The target is the protein VacJ, or possibly one domain of it.

Target sequence: MKLLNRSALSVKPTQAFVDWINSLEPTVGEDDLTLDDVERESTVYLIPEMDTPEALAAYVRERHLDLLETELRGWEEDSRQWPEPLDWALFEQFLIVEHSYLALDLDDEVPMEISEIDDELLLETDED

Its binding site is largely helical and rich in acidic side chains, with hydrophobic patches among them. A helical minibinder of 93 residues lies across it.

Starting binder: SEVEEALESLWRTYKKKMRRGTGKFRREFLRIVGRAMGVSPDDVTIDDAARAVDDPEARRQFRELLLRYPSHQENYIRFVRQLRFLMRLRAAQ

Co-folded model of the target and the binder:
């Protein structure tokens, strides 16, 4: 068991976020996504270690636009299609943040690996 | 089963993500899978996609497609990783 020098944010969608996703391209008869569908795609963000609830709240407050934009961009890259304004109220309407002060790596056999997204594409599309 | 529900959810979700922008990426993606699997693009299933992502000819075409649509690269990588995980889980049952 290995201790990471990171805390974690678990970012989950609300129904309002799902409703926005389903409003994208509504003219084709395609099944709408459910909250469960979108929750299966939720992201954990590793952040600097935080020792107190106040430090976490300040971090989230400072970074909320970055988190919101990351989540919106995952579903629509054209920022002209995003809701306006991008602010704390929209962040709270769209996303639920849960935190963990400790991040532990339970895998004693396989070391943690870190890679860039561009490098991962080469791995997924190259011949073996 | 829970694995089958997860695969259905994954496919439904990725089809939605593929429509980002103009929908051209989705149309070309489904054509590549359809050609590789001998099915109409409209009839492509997640099992067809699972075979196509490991088919050498289709992999080359997906690479060429993703180079033309770089904004779709991250979603493709996530999709393939989740798909392979769920296919291994299903095979182990």
């Amino acid at each position: 068991m290995k201790l990471l020098n990171r805390s974690a944010l678990s970012v989950k969608p609300t129904q309002a976020f799902v409703d926005w996703i389903n409003s994208l391209e509504p003219t084709v008869g395609e099944d709408d996504l459910t909250l469960d569908d979108v929750e299966r795609e939720s992201t954990v963000y590793l952040i600097p270690e935080m020792d107190t609830p106040e430090a976490l709240a300040a971090y989230v407050r400072e970074r909320h636009l970055d988190l919101l934009e990351t989540e919106l961009r995952g579903w629509e890259e054209d920022s002209r299609q995003w809701p306006e304004p991008l602010d704390w109220a929209l962040f709270e309407q769209f996303l639920i943040v849960e935190h963990s002060y400790l991040a532990l790596d339970l895998d004693d056999e396989v070391p943690m690996e870190i890679s860039e997204i561009d490098d991962e594409l080469l791995l997924e599309t190259d011949e073996d | 089963s829970e694995v089958e529900e997860a695969l259905e959810s994954l496919w439904r979700t990725y089809k939605k993500k593929m429509r980002r922008g103009t929908g051209k990426f989705r149309r070309e993606f489904l054509r590549i899978v359809g050609r590789a699997m001998g099915v109409s693009p409209d009839d492509v299933t997640i099992d067809d996609a699972a075979r196509a992502v490991d088919d050498p000819e289709a992999r080359r075409q997906f690479r060429e497609l993703l180079l033309r649509y770089p904004s779709h690269q991250e979603n493709y990588i996530r999709f393939v990783r989740q798909l392979r995980f769920l296919m291994r889980l299903r095979a182990a049952q």

Binder helix 1 meets the target's Leu33, Asp37, Glu41 and Trp75, the following loop reaches target Glu77, and helices 4 and 5 face the target helix carrying Leu121 and Glu124. All structures and binding outcomes here are computed, and none has been checked by experiment. Every substitution is in the binder, and each mutant is compared with the template, the best design so far.

Lys16, in helix 1, rests against target Ile21 and Leu33. What Lys16 to Arg produces is essentially unaltered predicted binding. The arginine hydrogen-bonds to the Ile21 backbone and touches target Leu33 and Trp75, apparently an even exchange. The template stays as it is.

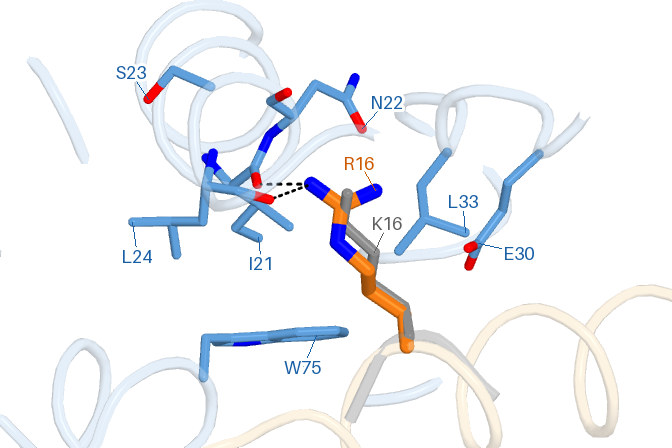
Lys16 to Arg, with the old side chain gray, the new one orange, and target residues including Ile21, Leu33 and Trp75 blue. These views use one predicted model apiece and draw its polar contacts as dashes; the discussion ignores those that don't recur across predictions.

Ser9 to Arg replaces a small helix 1 residue that hydrogen-bonds to target Asp37. Predicted engagement of the target wanes sharply. No reliable bound arrangement emerges, so crowding by the long side chain is only a guess.

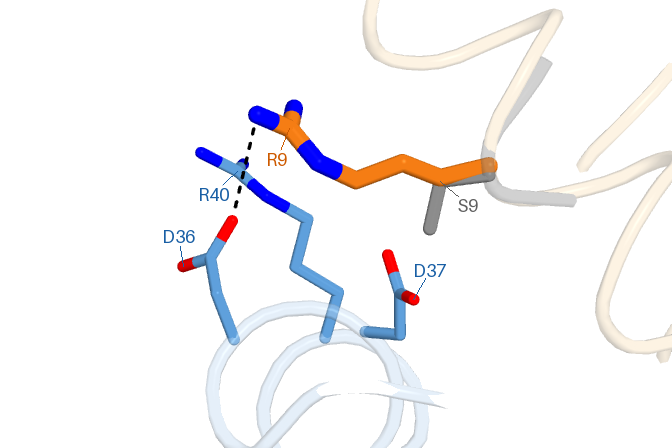
Ser9 to Arg, beside target Asp36, Asp37 and Arg40.

Ser9 to Arg now comes with Lys17 to Arg, whose lysine, also in helix 1, pairs with target Glu41 and leans on Trp75. This mutant is predicted to be affinity-lowering. Arg17 keeps both contacts and adds a hydrogen bond to the target's Gly74 backbone. Arg9 forms salt bridges with target Asp36 and Asp37 but lies against target Arg40, whose like charge may offset them.

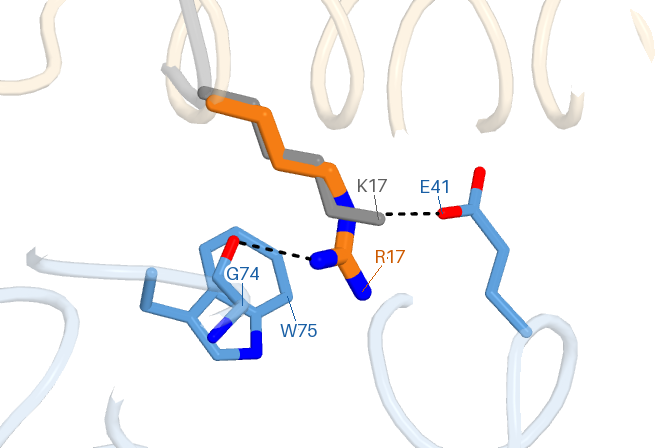
Lys17 to Arg, with target Glu41, Gly74 and Trp75.

Arg12 to Gly is paired with Ile77 to Lys. Arg12, in helix 1, touches target Leu33 and forms a salt bridge with Asp37, while Ile77, in helix 5, lies on target Glu120 and Leu121. The mutant is expected to bind far less strongly, and its placement is uncertain. Either substitution could be responsible: glycine removes a salt bridge and destabilizes helices, and lysine brings charge to a greasy contact.

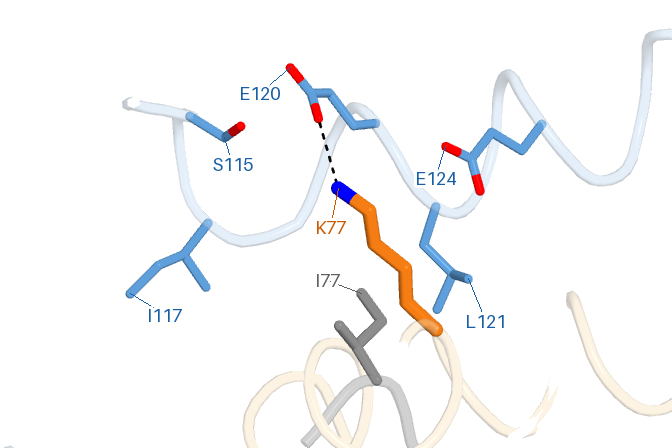
Ile77 to Lys, near target Ile117, Glu120 and Leu121.

Thr13, in helix 1, sits against target Glu41 and Trp75. Thr13 to Val produces little change in predicted binding. Valine swaps a hydroxyl for a methyl and also touches target Leu33 and Asp37, which suggests the hydroxyl is dispensable. The template keeps threonine.

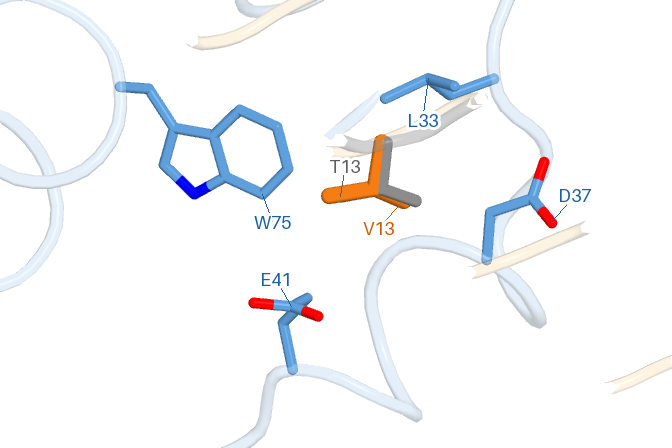
Thr13 to Val, among target Leu33, Asp37, Glu41 and Trp75.

Ile77 to Val and Gln82 to Arg both alter helix 5, where the isoleucine contacts target Glu120 and Leu121 and the glutamine grazes target Arg40 and Glu41. Modelled engagement intensifies, and this mutant becomes the template. Val77 keeps the same partners, and Arg82 only brushes Arg40. Elsewhere, binder Thr13 gains target Leu33 and Asp37, and binder Arg20 gains target Glu76. The binder may sit more snugly, but neither substitution can be credited alone.

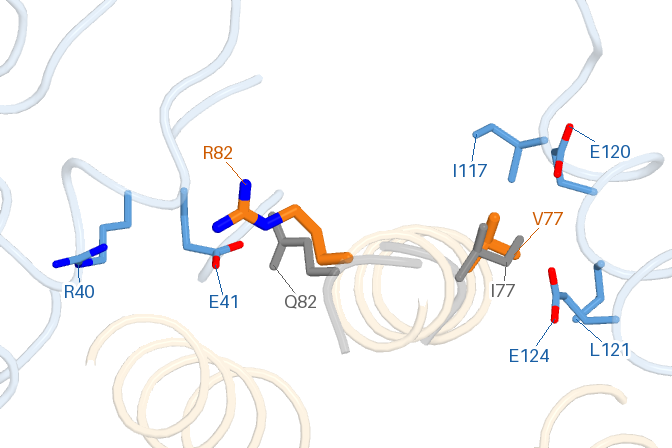
Ile77 to Val and Gln82 to Arg, with target Arg40, Glu41, Glu120 and Leu121.

Arg20 to Val changes the loop after helix 1. On the target, this arginine pairs with Glu77, hydrogen-bonds to the Arg73 backbone and touches Trp75 and Glu76. The substitution is computed to be affinity-preserving and is not adopted. Valine simply rests on target Trp75 and Glu77, so the arginine's polar contacts may be worth little once the cost of shedding water is paid.

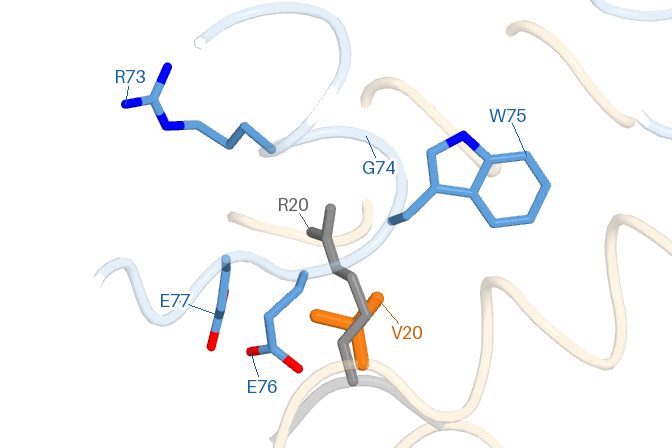
Arg20 to Val, beside target Arg73 through Glu77.

Thr13 to His is combined with Glu74 to Ile. The threonine nestles among target Leu33, Asp37, Glu41 and Trp75, and the glutamate, in helix 5, touches target Ile117. The mutant is expected to bind much more weakly, with no dependable complex to inspect. A histidine ring may be too large for position 13, though Ile74 could share the blame.

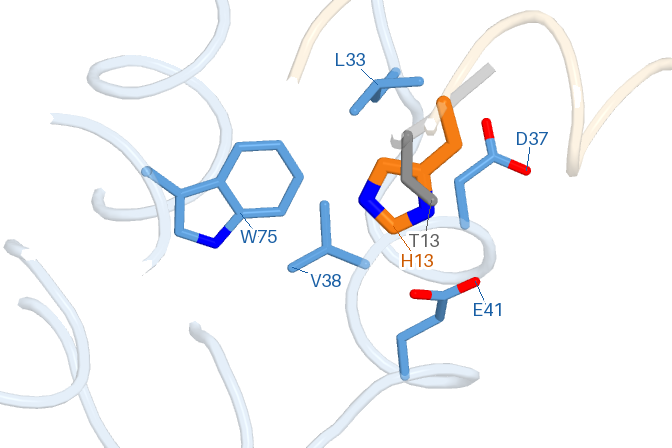
Thr13 to His, with target Leu33, Asp37, Glu41 and Trp75.

Ser9 to Tyr and Thr13 to Asn alter neighboring turns of helix 1, both in contact with target Asp37. What they produce is far weaker predicted binding. The binder cannot be placed with confidence. Plausibly tyrosine is too bulky, or asparagine too polar beside target Leu33 and Trp75.

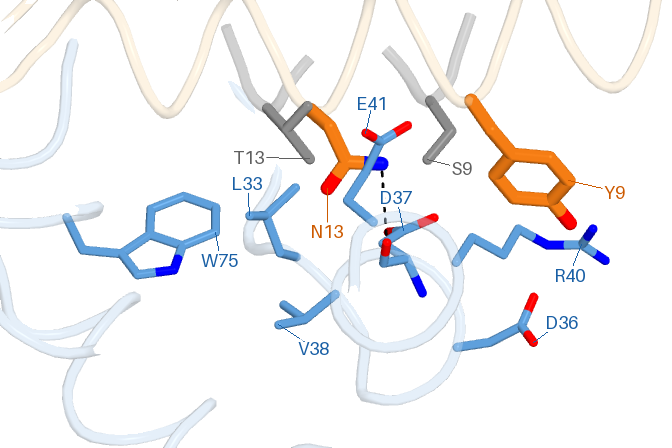
Ser9 to Tyr and Thr13 to Asn, near target Asp37, Arg40, Glu41 and Trp75.

Gln73 to Phe replaces a helix 5 residue lying on target Leu121. Predicted engagement wanes. The ring reaches target Ile117 and Asp118 as well as Leu121, but binder Arg59 loses its hydrogen bond to the target's Glu124 backbone. The added bulk may shift the neighboring helix, or sit poorly against an aspartate.

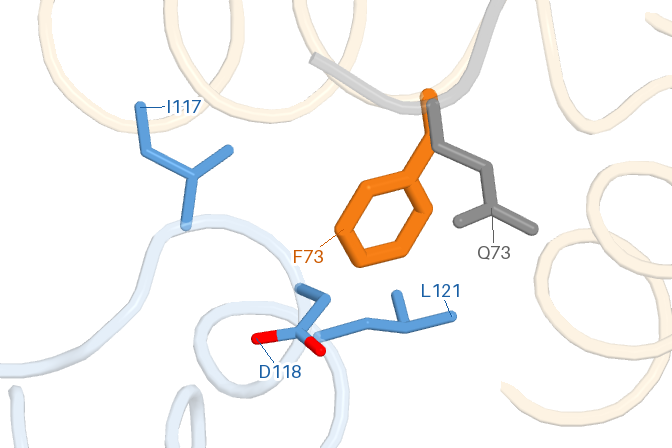
Gln73 to Phe, with target Ile117, Asp118 and Leu121.

Glu2 to Tyr accompanies Arg84 to Lys. Glu2, in helix 1, has no steady partner, whereas Arg84, in helix 5, forms a salt bridge with target Glu124. The pair is predicted to preserve affinity and is set aside. Tyr2 skims target Arg40, and Lys84 scarcely reaches target Glu124 and Asp126, so that bridge appears nonessential.

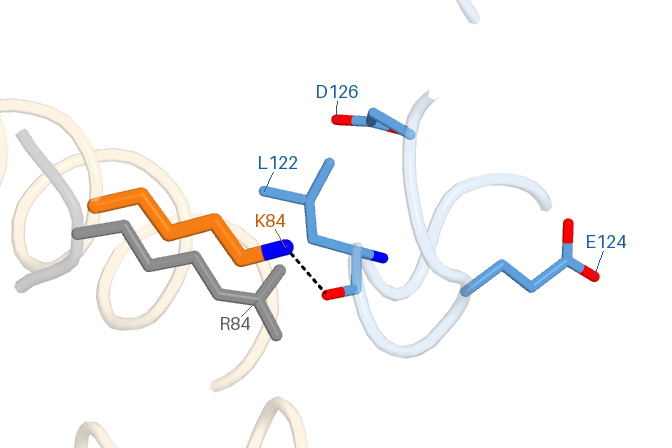
Arg84 to Lys, near target Leu122, Glu124 and Asp126.

Arg59, in helix 4, hydrogen-bonds to the target's Glu124 backbone and touches its Glu127. The Arg59 to Val mutant is expected to bind less strongly. Valine makes no lasting contact, probably being too short and nonpolar for this acidic end of the target.

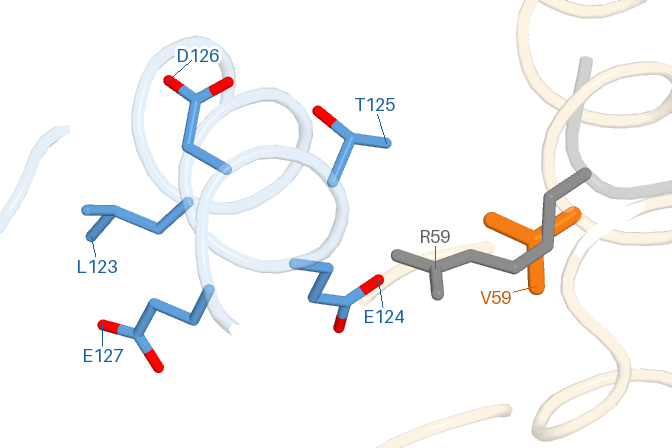
Arg59 to Val, beside target Leu123 through Glu127.

Thr13 to Val and Lys16 to Arg now come together. Both old residues touch target Leu33 and Trp75, and the threonine also meets target Asp37 and Glu41. The result is tighter predicted binding, and both enter the template. Val13 keeps those partners, while Arg16 adds hydrogen bonds to target Asn22 and the Asp31 backbone. Each is neutral alone in the starting binder, so the gain may depend on their pairing or on the altered helix 5.

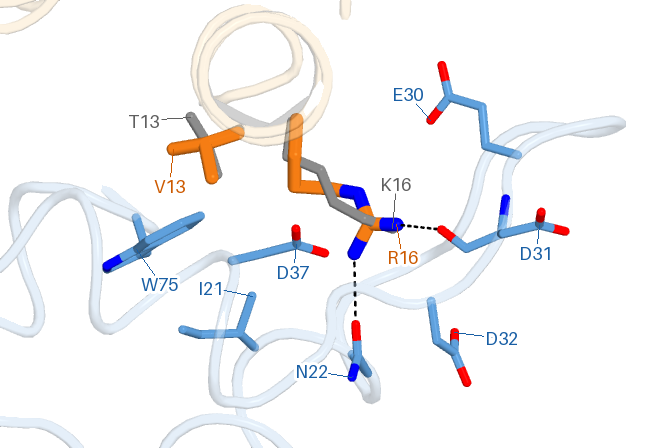
Thr13 to Val and Lys16 to Arg, with target Asn22, Asp31, Asp37 and Trp75.

His72 to Met and Asn75 to Asp lie in helix 5, where the histidine grazes target Glu77 and the asparagine hydrogen-bonds to the target's Gly74 backbone. Modelled engagement persists about unchanged, and the template stands. Met72 remains marginal and Asp75 loses the bond, but binder Arg20 picks up the Gly74 backbone, perhaps compensating.

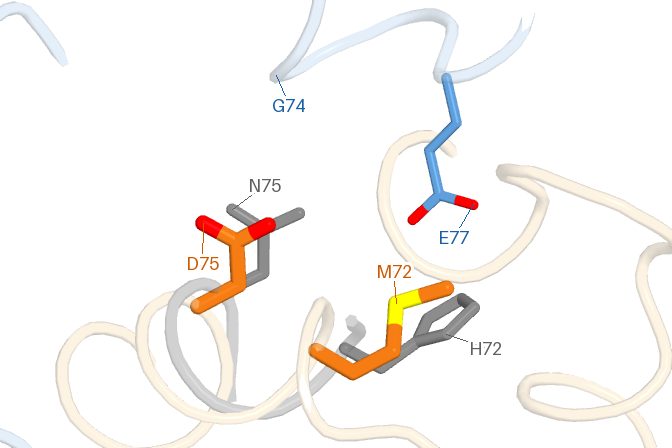
His72 to Met and Asn75 to Asp, near target Gly74 and Glu77.

Arg63 to Asn shortens a helix 4 residue resting on target Thr125. It is computed to be affinity-preserving and is not retained. Asparagine only brushes target Leu121 and Glu124, suggesting that the Thr125 contact contributes little.

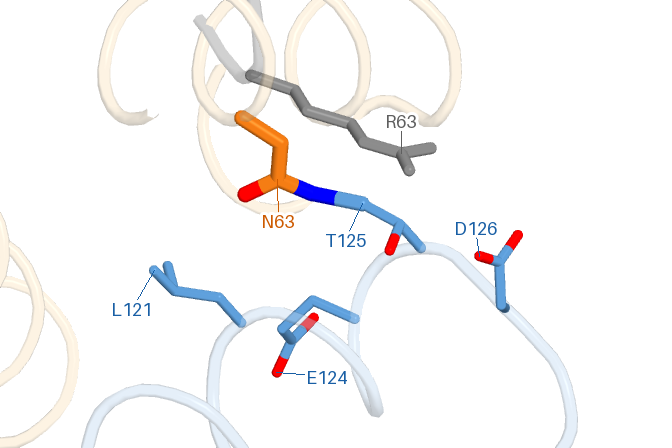
Arg63 to Asn, with target Leu121, Glu124 and Thr125.

Gly21 to Ala is joined by Gln73 to Met. The loop glycine skims target Glu77, and the glutamine contacts target Leu121. The mutant is expected to bind less strongly. Ala21 presses on Glu77 and Met73 stays on Leu121, while binder Leu10 loses target Glu41. As with phenylalanine, a nonpolar residue at 73 accompanies a decline, but the loop may also need glycine's flexibility.

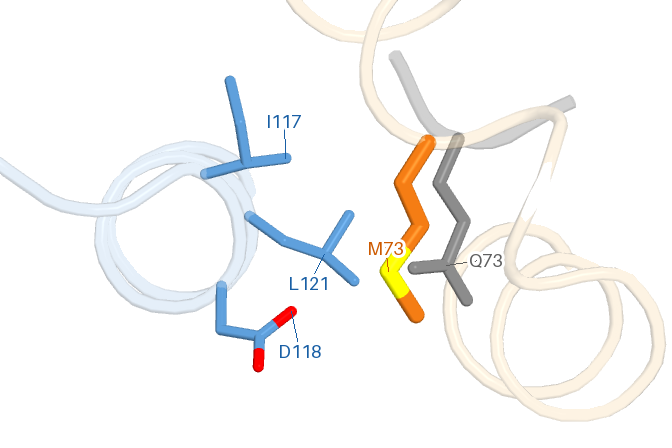
Gln73 to Met, beside target Ile117, Asp118 and Leu121.

Arg59 to Gln and Arg60 to Tyr remove two charges from helix 4. Arg59 bonds to the target's Glu124 backbone, and Arg60 has no regular partner. Predicted binding is about the same, so neither is kept. Gln59 hardly reaches target Glu124 and Thr125, and Tyr60 stays unengaged. Losing the hydrogen bond therefore seems insufficient to explain the Val59 result. Polarity or valine's poor fit in helices may matter, unless Tyr60 compensates.

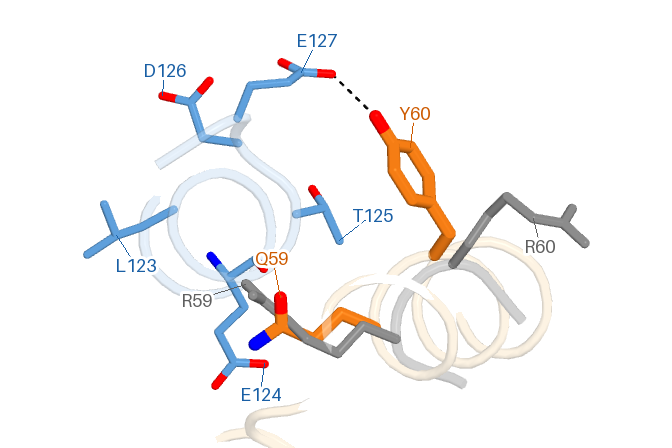
Arg59 to Gln and Arg60 to Tyr, near target Leu123 through Glu127.

Val13 to Ile comes with Arg16 to Lys. Both old residues lie on target Leu33 and Trp75, and the arginine bonds to target Asn22 and Asp31. Predicted engagement falls steeply. Ile13 keeps valine's partners, Lys16 trades the hydrogen bonds and Trp75 for target Ile21 and a salt bridge with Glu25, and binder Arg20 loses its bridge to target Glu77. Since lysine is tolerated beside Val13 in the starting binder, isoleucine's extra carbon is a suspect, though it is not tested alone.

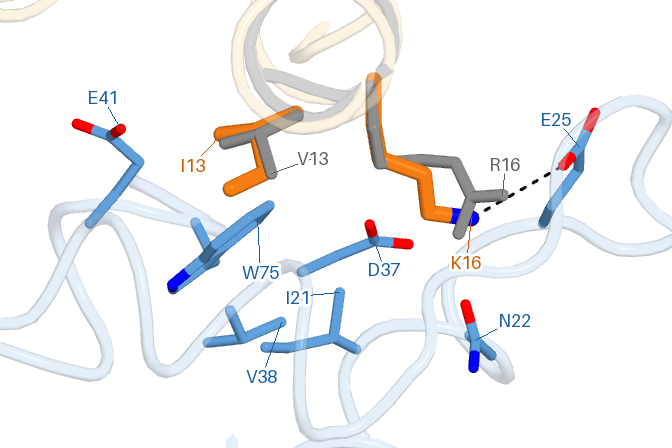
Val13 to Ile and Arg16 to Lys, with target Asn22, Glu25, Glu41 and Trp75.

Arg20 to Ser replaces the loop residue that contacts the target's Arg73 backbone, Trp75 and Glu77. It is predicted to be affinity-enhancing and joins the template. Serine hydrogen-bonds to the Glu77 backbone, the backbone of binder Gly21 bonds to target Glu76, and binder Arg78 gains the target's Glu41 backbone. Because valine here gives no gain on an earlier template, the benefit probably comes from a small polar residue letting the loop settle closer.

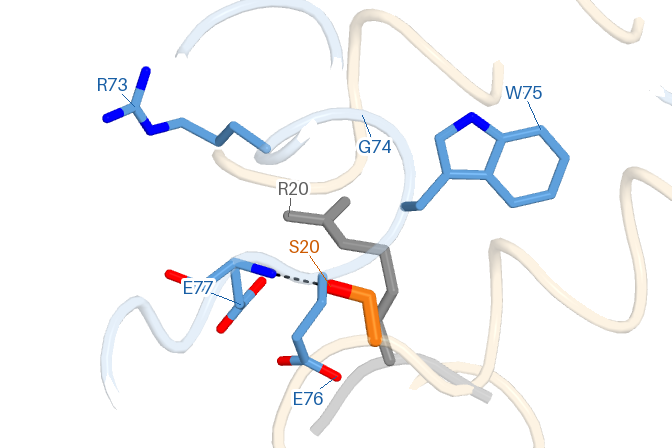
Arg20 to Ser, beside target Trp75, Glu76 and Glu77.

The best design thus carries Thr13 to Val, Lys16 to Arg, Arg20 to Ser, Ile77 to Val and Gln82 to Arg. Its predicted binding is far better than the starting binder's, and its interface is modelled with confidence.

Final binder: SEVEEALESLWRVYKRKMRSGTGKFRREFLRIVGRAMGVSPDDVTIDDAARAVDDPEARRQFRELLLRYPSHQENYVRFVRRLRFLMRLRAAQ

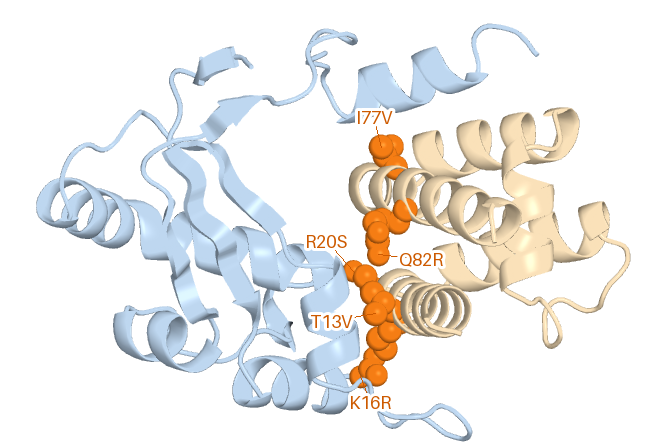
The final complex, with the target pale blue, the binder pale orange and the substituted side chains as orange spheres.

Against this target, the predictions favor a closely fitted helix 1: a small Ser9 and a basic Arg12 facing target Asp37, and a compact Val13 together with Arg16 around target Trp75. In the binder's loop they favor Ser20 and Gly21, which make backbone-mediated bonds to target Glu77 and Glu76. Helix 5 does best with polar Gln73 and modest, hydrophobic Val77 on target Leu121, along with Arg82, which pairs with target Glu41 in the final model. Binder position 59 seems to prefer a long polar side chain, while 63 and 84 tolerate change.

The predictions disfavor bulk at binder position 9, valine at 59 and large nonpolar residues at 73. Mutants with histidine, asparagine or isoleucine at 13, glycine at 12 or lysine at 77 also fare badly, although each carries a second substitution. Acidic as the site is, close fit appears to count for more than added positive charge.